Designing a nanobody against a DUF1905 protein

The target is a DUF1905 domain-containing protein from Actinomycetes, and the sequence used may be a single domain of it.

Target sequence: MTYELRLPADFGDYAWEVEAKGWFPADVTAPDGTTYRVTFYDPVRLRHDVEADLAAGRTVPIARLIVVERVTADHMARAVARLPESFFR

Starting nanobody, 125 residues: QVQLVESGGGLVQAGGSLRLSCAASGRTFFIYSMGWFRQAPGKEREFVAAIKIITGSTYYADSVKGRFTISRDNAKNTVYLQMNSLKPEDTAVYYCAADEDHSDDLPNEDVYNYWGQGTQVTVSS

The site spans helices, strands and loops. It mixes aromatic target residues (Tyr14, Trp23, Phe24) with acidic ones (Asp10, Glu17, Asp49, Asp53) and basic ones (Lys21, Arg45, Arg58). Numbering is sequential along each chain and follows no antibody scheme.

All complexes here are computer models, and the binding outcomes drawn from them are predictions, not measurements. Each trial mutates the nanobody and is compared with the best design so far, which changes only when a variant outperforms it.

Problem: What do Tyr32Asn in CDR1 and Thr58Val in CDR2 do to the starting design?

Solution: Predicted affinity falls sharply. Binder Tyr32 rests against target Asp49 and hydrogen-bonds to its backbone, whereas the shorter Asn makes no lasting contact. Binder His102 also stops packing against Asp49. Binder position 58 is peripheral with either residue, so the lost tyrosine is the likelier cause.

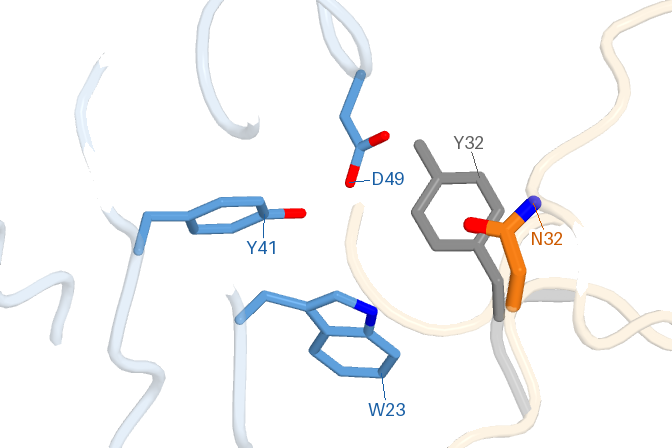
Tyr32Asn near target Trp23, Tyr41 and Asp49, with the old side chain gray, the new one orange and target residues blue. Dashes in these pictures mark polar contacts in a single prediction; a bond that most other predictions lack is treated as absent in the text.

Problem: How does the design respond to Phe30Ser in CDR1 with His102Pro in CDR3?

Solution: The predicted effect is strongly negative, and the variant cannot be placed reliably on the target. Binder Phe30 covers target Tyr14, Glu17, Val18 and Lys21. Binder His102 lies against target Trp23, Arg45 and Asp49, hydrogen-bonding to the last. Serine is probably too small for the first role, and proline cannot donate a hydrogen bond.

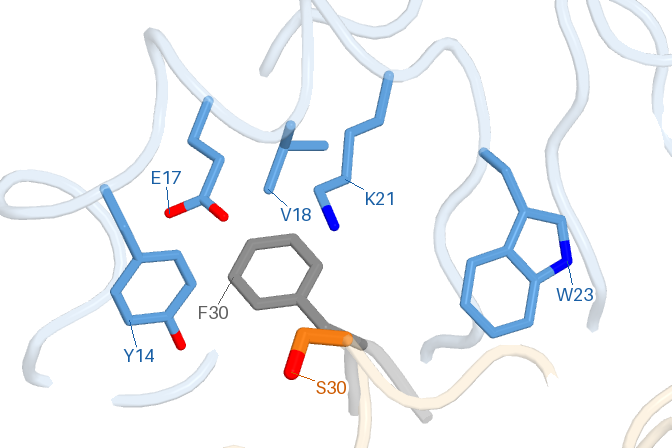
Phe30Ser beside target Tyr14, Glu17, Val18, Lys21 and Trp23.

Problem: What follows from Arg27Ile and Phe30Leu, both in CDR1?

Solution: The pair is predicted to impair binding severely, and no dependable binding position emerges. Isoleucine cannot reproduce the salt bridge from binder Arg27 to target Glu17, and leucine may fit the Phe30 patch differently. Either could be responsible.

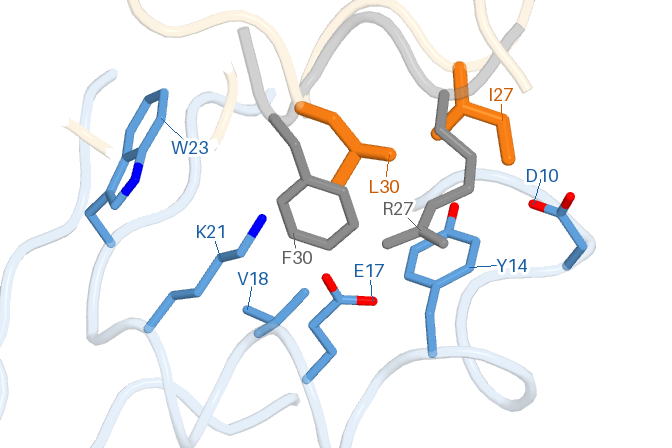
Arg27Ile and Phe30Leu near target Asp10, Tyr14, Glu17 and Lys21.

Problem: What about Phe29Val in CDR1 with Tyr59Met in CDR2?

Solution: Predicted affinity is essentially unchanged, so the starting design stays. Binder Val29 still touches target Tyr14 and Phe24. Binder Met59 gives up the tyrosine's hydrogen bond to target Asp53 and its contact with Arg58, and binder Tyr32 loses its bond to the Asp49 backbone. These interactions appear dispensable here.

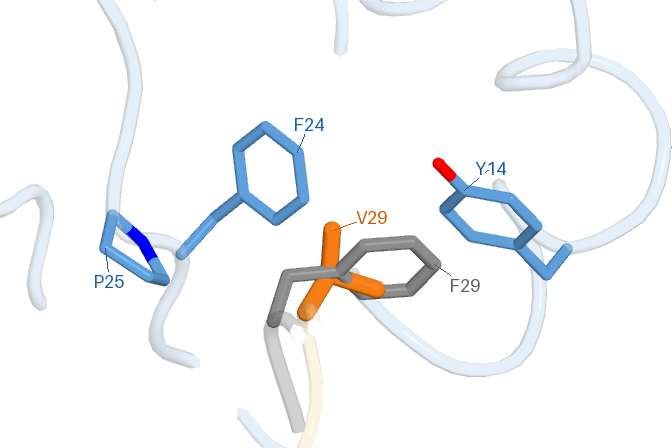
Phe29Val beside target Tyr14, Phe24 and Pro25.

Problem: How do Phe29His in CDR1 and Ile54Val in CDR2 fare?

Solution: This variant outperforms the starting design in silico, and both mutations are carried forward. Binder His29 keeps the contact with target Phe24 but loses Tyr14. Binder Val54 stays on target Trp23 and adds Thr39. The smaller side chains may seat the loops better, though neither mutation can be credited alone.

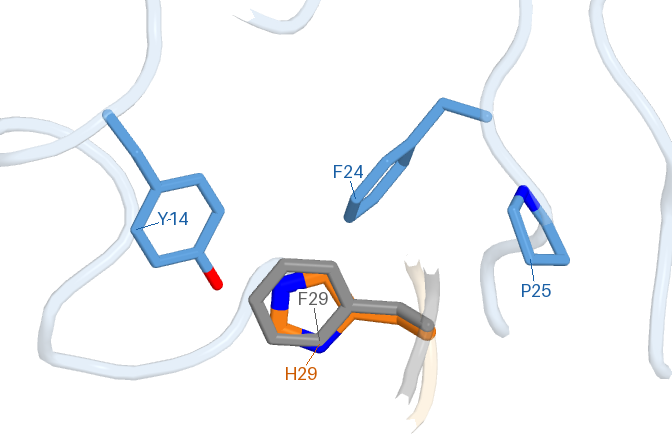
Phe29His beside target Tyr14, Phe24 and Pro25.

Problem: What happens with Val54Tyr and Tyr59Asp, both in CDR2?

Solution: The result is expected to be a weaker binder. Binder Tyr54 adds target Pro25 to its neighbors. Binder Asp59 trades hydrogen bonds to target Asp53 and Arg58 for a salt bridge with Arg58, while binder Thr55 gains bonds to target Asp53 and the Ile62 backbone. The contacts look richer and do not explain the decline.

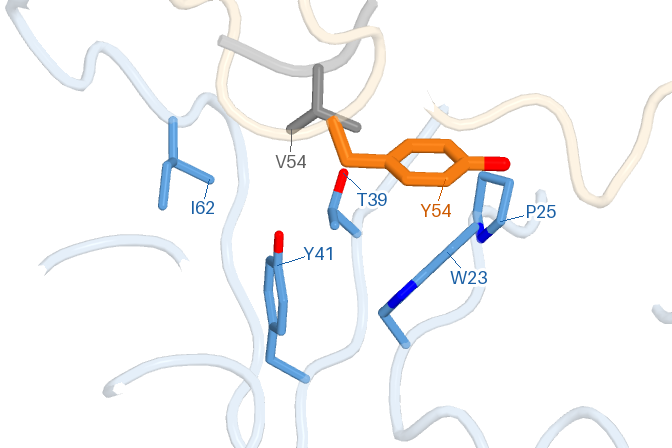
Val54Tyr among target Trp23, Pro25, Thr39, Tyr41 and Ile62.

Problem: What is the effect of His29Ile in CDR1 with His102Ser in CDR3?

Solution: Predicted affinity falls. Binder Ile29 touches both target Tyr14 and Phe24. Binder Ser102 hydrogen-bonds to target Trp23 but loses the histidine's packing and its bond to Asp49, and binder Asp104 leaves target Ala52. A new bond from binder Tyr32 to Asp49 apparently does not compensate.

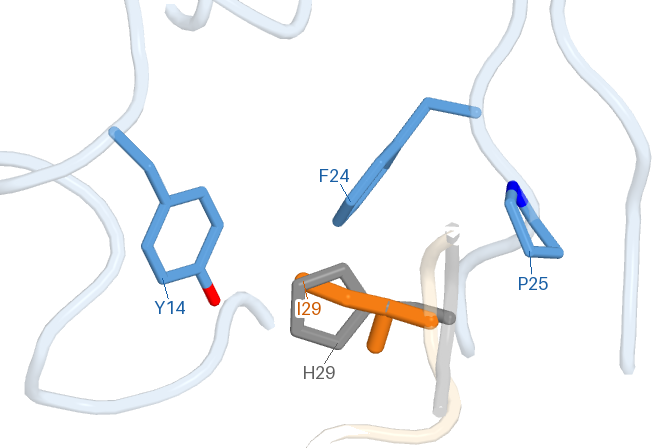
His29Ile next to target Tyr14, Phe24 and Pro25.

Problem: How does the binder take Phe30Asp in CDR1 with His102Arg in CDR3?

Solution: The predicted effect is heavily negative. Binder Asp30 abandons the phenylalanine's packing and sits near the acidic target Glu17. Binder Arg102 loses the bond to target Asp49 and lies against the basic Arg45. Repulsion between like charges is plausible at both places.

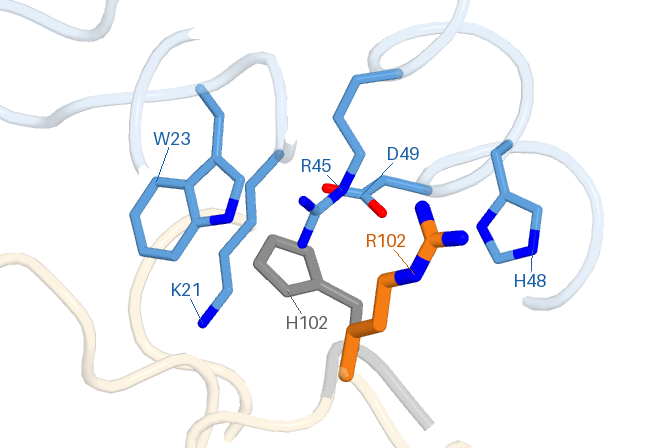
His102Arg among target Lys21, Trp23, Arg45, His48 and Asp49.

Problem: What comes of Ser57His in CDR2 and Asp104Tyr in CDR3?

Solution: The predicted effect is neutral, and neither mutation is kept. Binder Ser57 only grazes target Asp53, whereas His57 hydrogen-bonds to it and reaches Val60 and Pro61. Binder Tyr104 keeps target Ala52 and adds bonds to His48 and Glu51, while binder Tyr59 stops packing on target Arg58. Extra contacts alone do not ensure a better prediction.

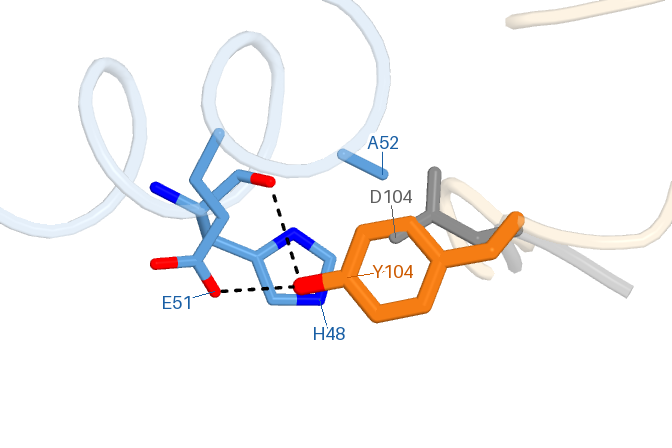
Asp104Tyr beside target His48, Glu51 and Ala52.

Problem: What do Phe30Trp in CDR1 and Tyr59Phe in CDR2 bring?

Solution: The variant underperforms in silico. Binder Trp30 covers the same target residues as phenylalanine. Binder Phe59, lacking a hydroxyl, loses the bonds to target Asp53 and Arg58. Since Met59 was tolerated earlier, the bulk of tryptophan may contribute, but the contacts do not settle it.

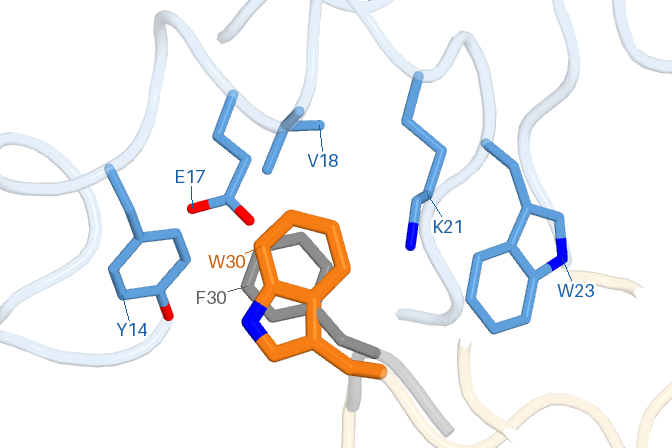
Phe30Trp against target Tyr14, Glu17, Val18, Lys21 and Trp23.

Problem: How do Phe30Lys in CDR1 and Ser57Arg in CDR2 play out?

Solution: Predicted affinity rises, and both mutations join the best design so far. Binder Arg57 forms a salt bridge with target Asp53 and lies along Arg58 despite their like charge, while binder Tyr59 lets go of both. Binder Lys30 only brushes target Glu17, Lys21 and Trp23, and binder His102 gains contact with Lys21. The new bridge and a positive charge near Glu17 may each help, and an aromatic ring at position 30 is apparently optional.

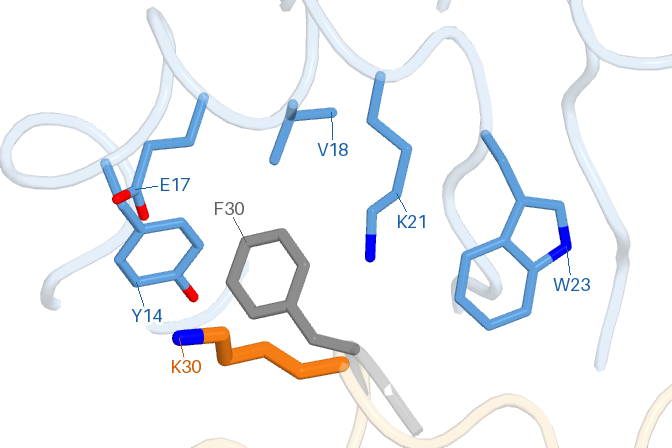
Phe30Lys near target Tyr14, Glu17, Val18, Lys21 and Trp23.

Problem: What results from Arg27Phe in CDR1 with Arg57Gln in CDR2?

Solution: A far weaker binder is expected, and its placement is uncertain. In the best design so far, binder Arg27 pairs with target Asp10 and rests on Tyr14. Neutral replacements can form neither that salt bridge nor the one from binder Arg57 to target Asp53.

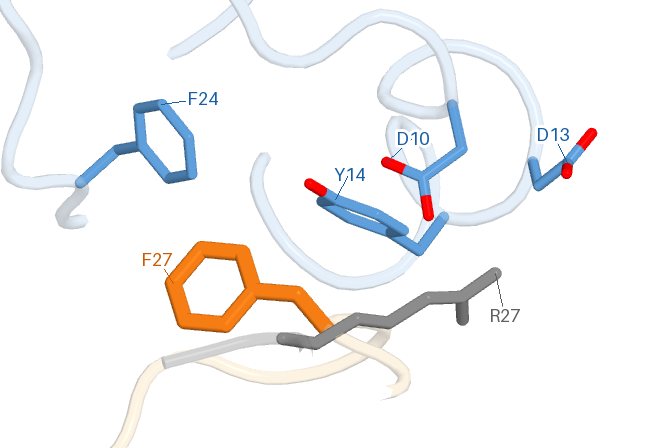
Arg27Phe near target Asp10, Asp13, Tyr14 and Phe24.

Problem: And His29Ile in CDR1 together with Arg57Val in CDR2?

Solution: Predicted affinity drops steeply, with no trustworthy model of the complex. Binder His29 now nestles against target Tyr14, Phe24 and Pro25, and isoleucine may fit differently. Valine at binder position 57 has no charge to offer target Asp53.

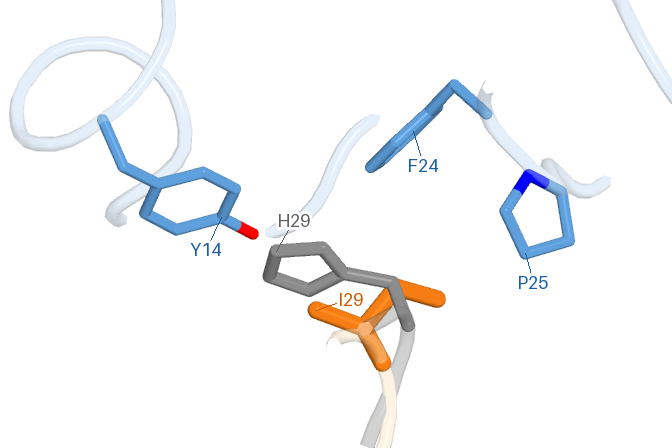
His29Ile by target Tyr14, Phe24 and Pro25.

Problem: How do Arg27Tyr in CDR1 and Asp104Gly in CDR3 compare?

Solution: The variant underperforms by a wide margin in silico and finds no convincing orientation. Binder Asp104 hardly meets target Ala52, so suspicion falls on the lost bridge from binder Arg27 to target Asp10. Glycine could also loosen CDR3.

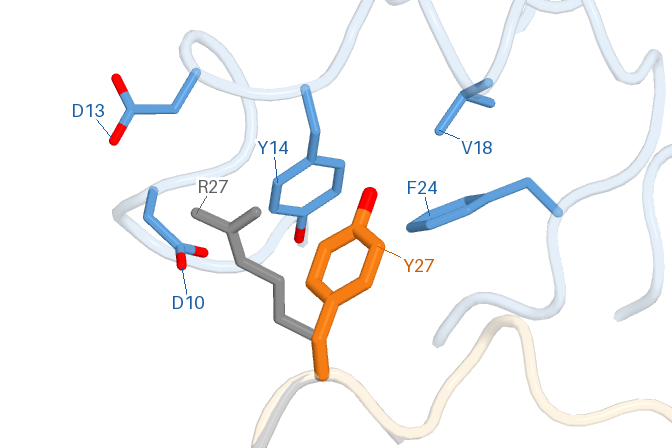
Arg27Tyr, overlaid on the earlier design's pose, near target Asp10, Asp13, Tyr14, Val18 and Phe24.

Problem: What do Arg27Gly in CDR1 and Arg57Glu in CDR2 change?

Solution: They are predicted to impair binding greatly, leaving the binder's position unresolved. Both arginine salt bridges become impossible, and binder Glu57 would bring a negative charge toward target Asp53.

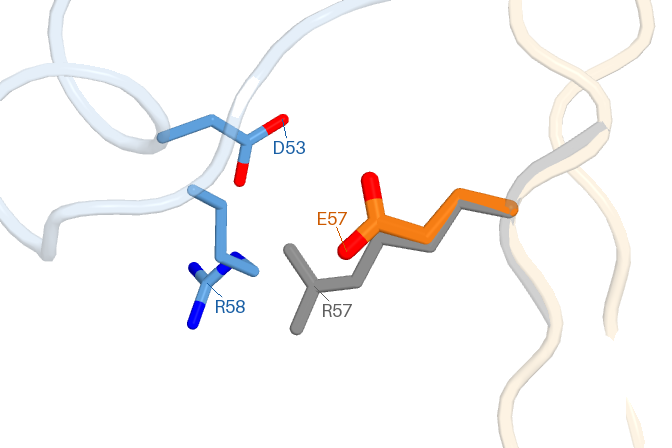
Arg57Glu, overlaid on the earlier design's pose, near target Asp53 and Arg58.

Problem: What is the outcome of Lys30Glu and Tyr32His, both in CDR1?

Solution: Predicted affinity falls a long way. Binder Glu30 sits near target Glu17, a likely repulsion also seen with Asp30. Binder His32 keeps the tyrosine's contact with target Trp23 but loses Asp49.

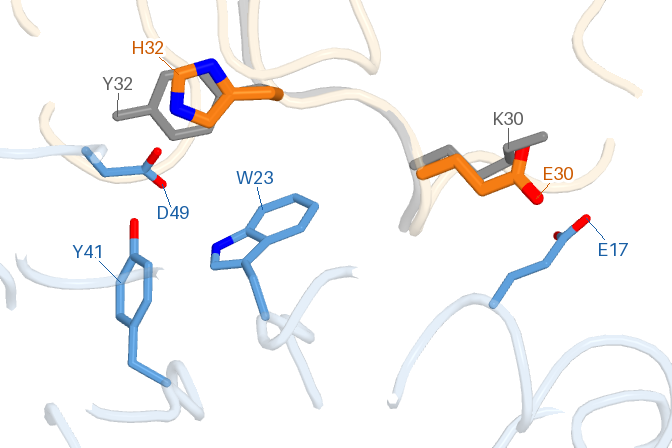
Lys30Glu and Tyr32His near target Glu17, Trp23, Tyr41 and Asp49.

Problem: What happens with His29Phe in CDR1 and Arg57Tyr in CDR2?

Solution: The predicted effect is strongly negative. Binder Phe29 keeps target Tyr14 and Phe24 but exchanges Pro25 for Glu17 and Val18. Binder Tyr57 touches target Asp53 and Arg58 without a salt bridge, and binder His102 comes away from target Lys21 and Trp23. The missing bridge and a shifted fit could both matter.

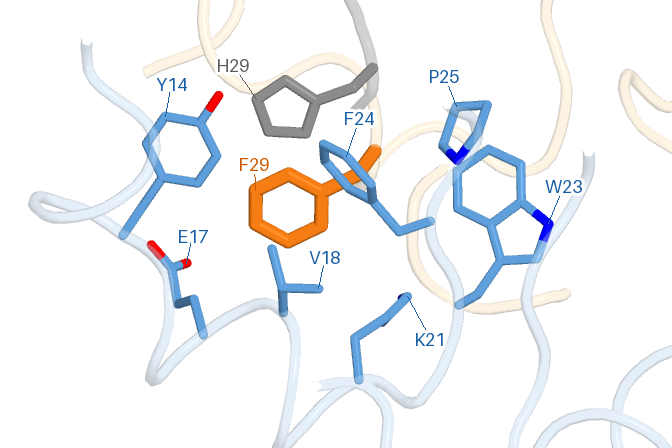
His29Phe among target Tyr14, Glu17, Val18, Phe24 and Pro25.

The best design overall carries Phe29His, Phe30Lys, Ile54Val and Ser57Arg. It is expected to be a stronger binder than the start, and its interface is modeled with moderate confidence.

Final sequence: QVQLVESGGGLVQAGGSLRLSCAASGRTHKIYSMGWFRQAPGKEREFVAAIKIVTGRTYYADSVKGRFTISRDNAKNTVYLQMNSLKPEDTAVYYCAADEDHSDDLPNEDVYNYWGQGTQVTVSS

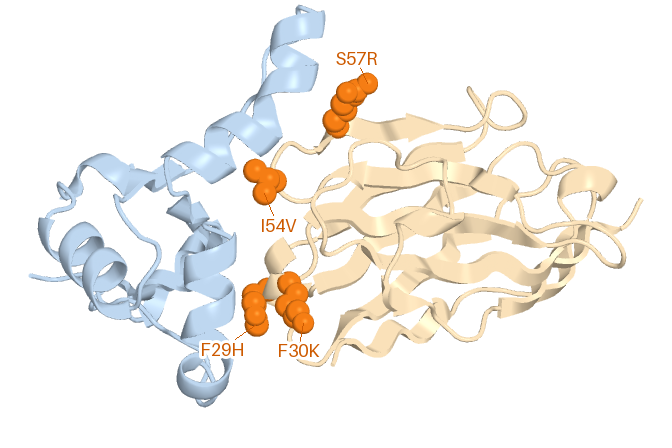
The whole final complex, with the target pale blue, the binder pale orange and side chains that differ from the start as orange spheres.

What does this target want from a binder? Because the mutations come in pairs, each preference is an inference. The predictions favor positive side chains facing its acids: binder Arg27 at target Asp10, and binder Lys52 (never varied) and Arg57 at target Asp53. They also favor binder Tyr32 and His102 against target Trp23 and Asp49, with the histidine hydrogen-bonding to the acid.

Modest side chains appear to suit the packing sites, with binder His29 against target Tyr14, Phe24 and Pro25, and binder Val54 against target Trp23, Thr39 and Ile62. Binder position 30 can hold lysine, and positions 59 and 104 seem less important. The predictions argue against replacing either arginine, shortening Tyr32, putting an acid at binder position 30 near target Glu17, or putting arginine at binder position 102 near target Arg45.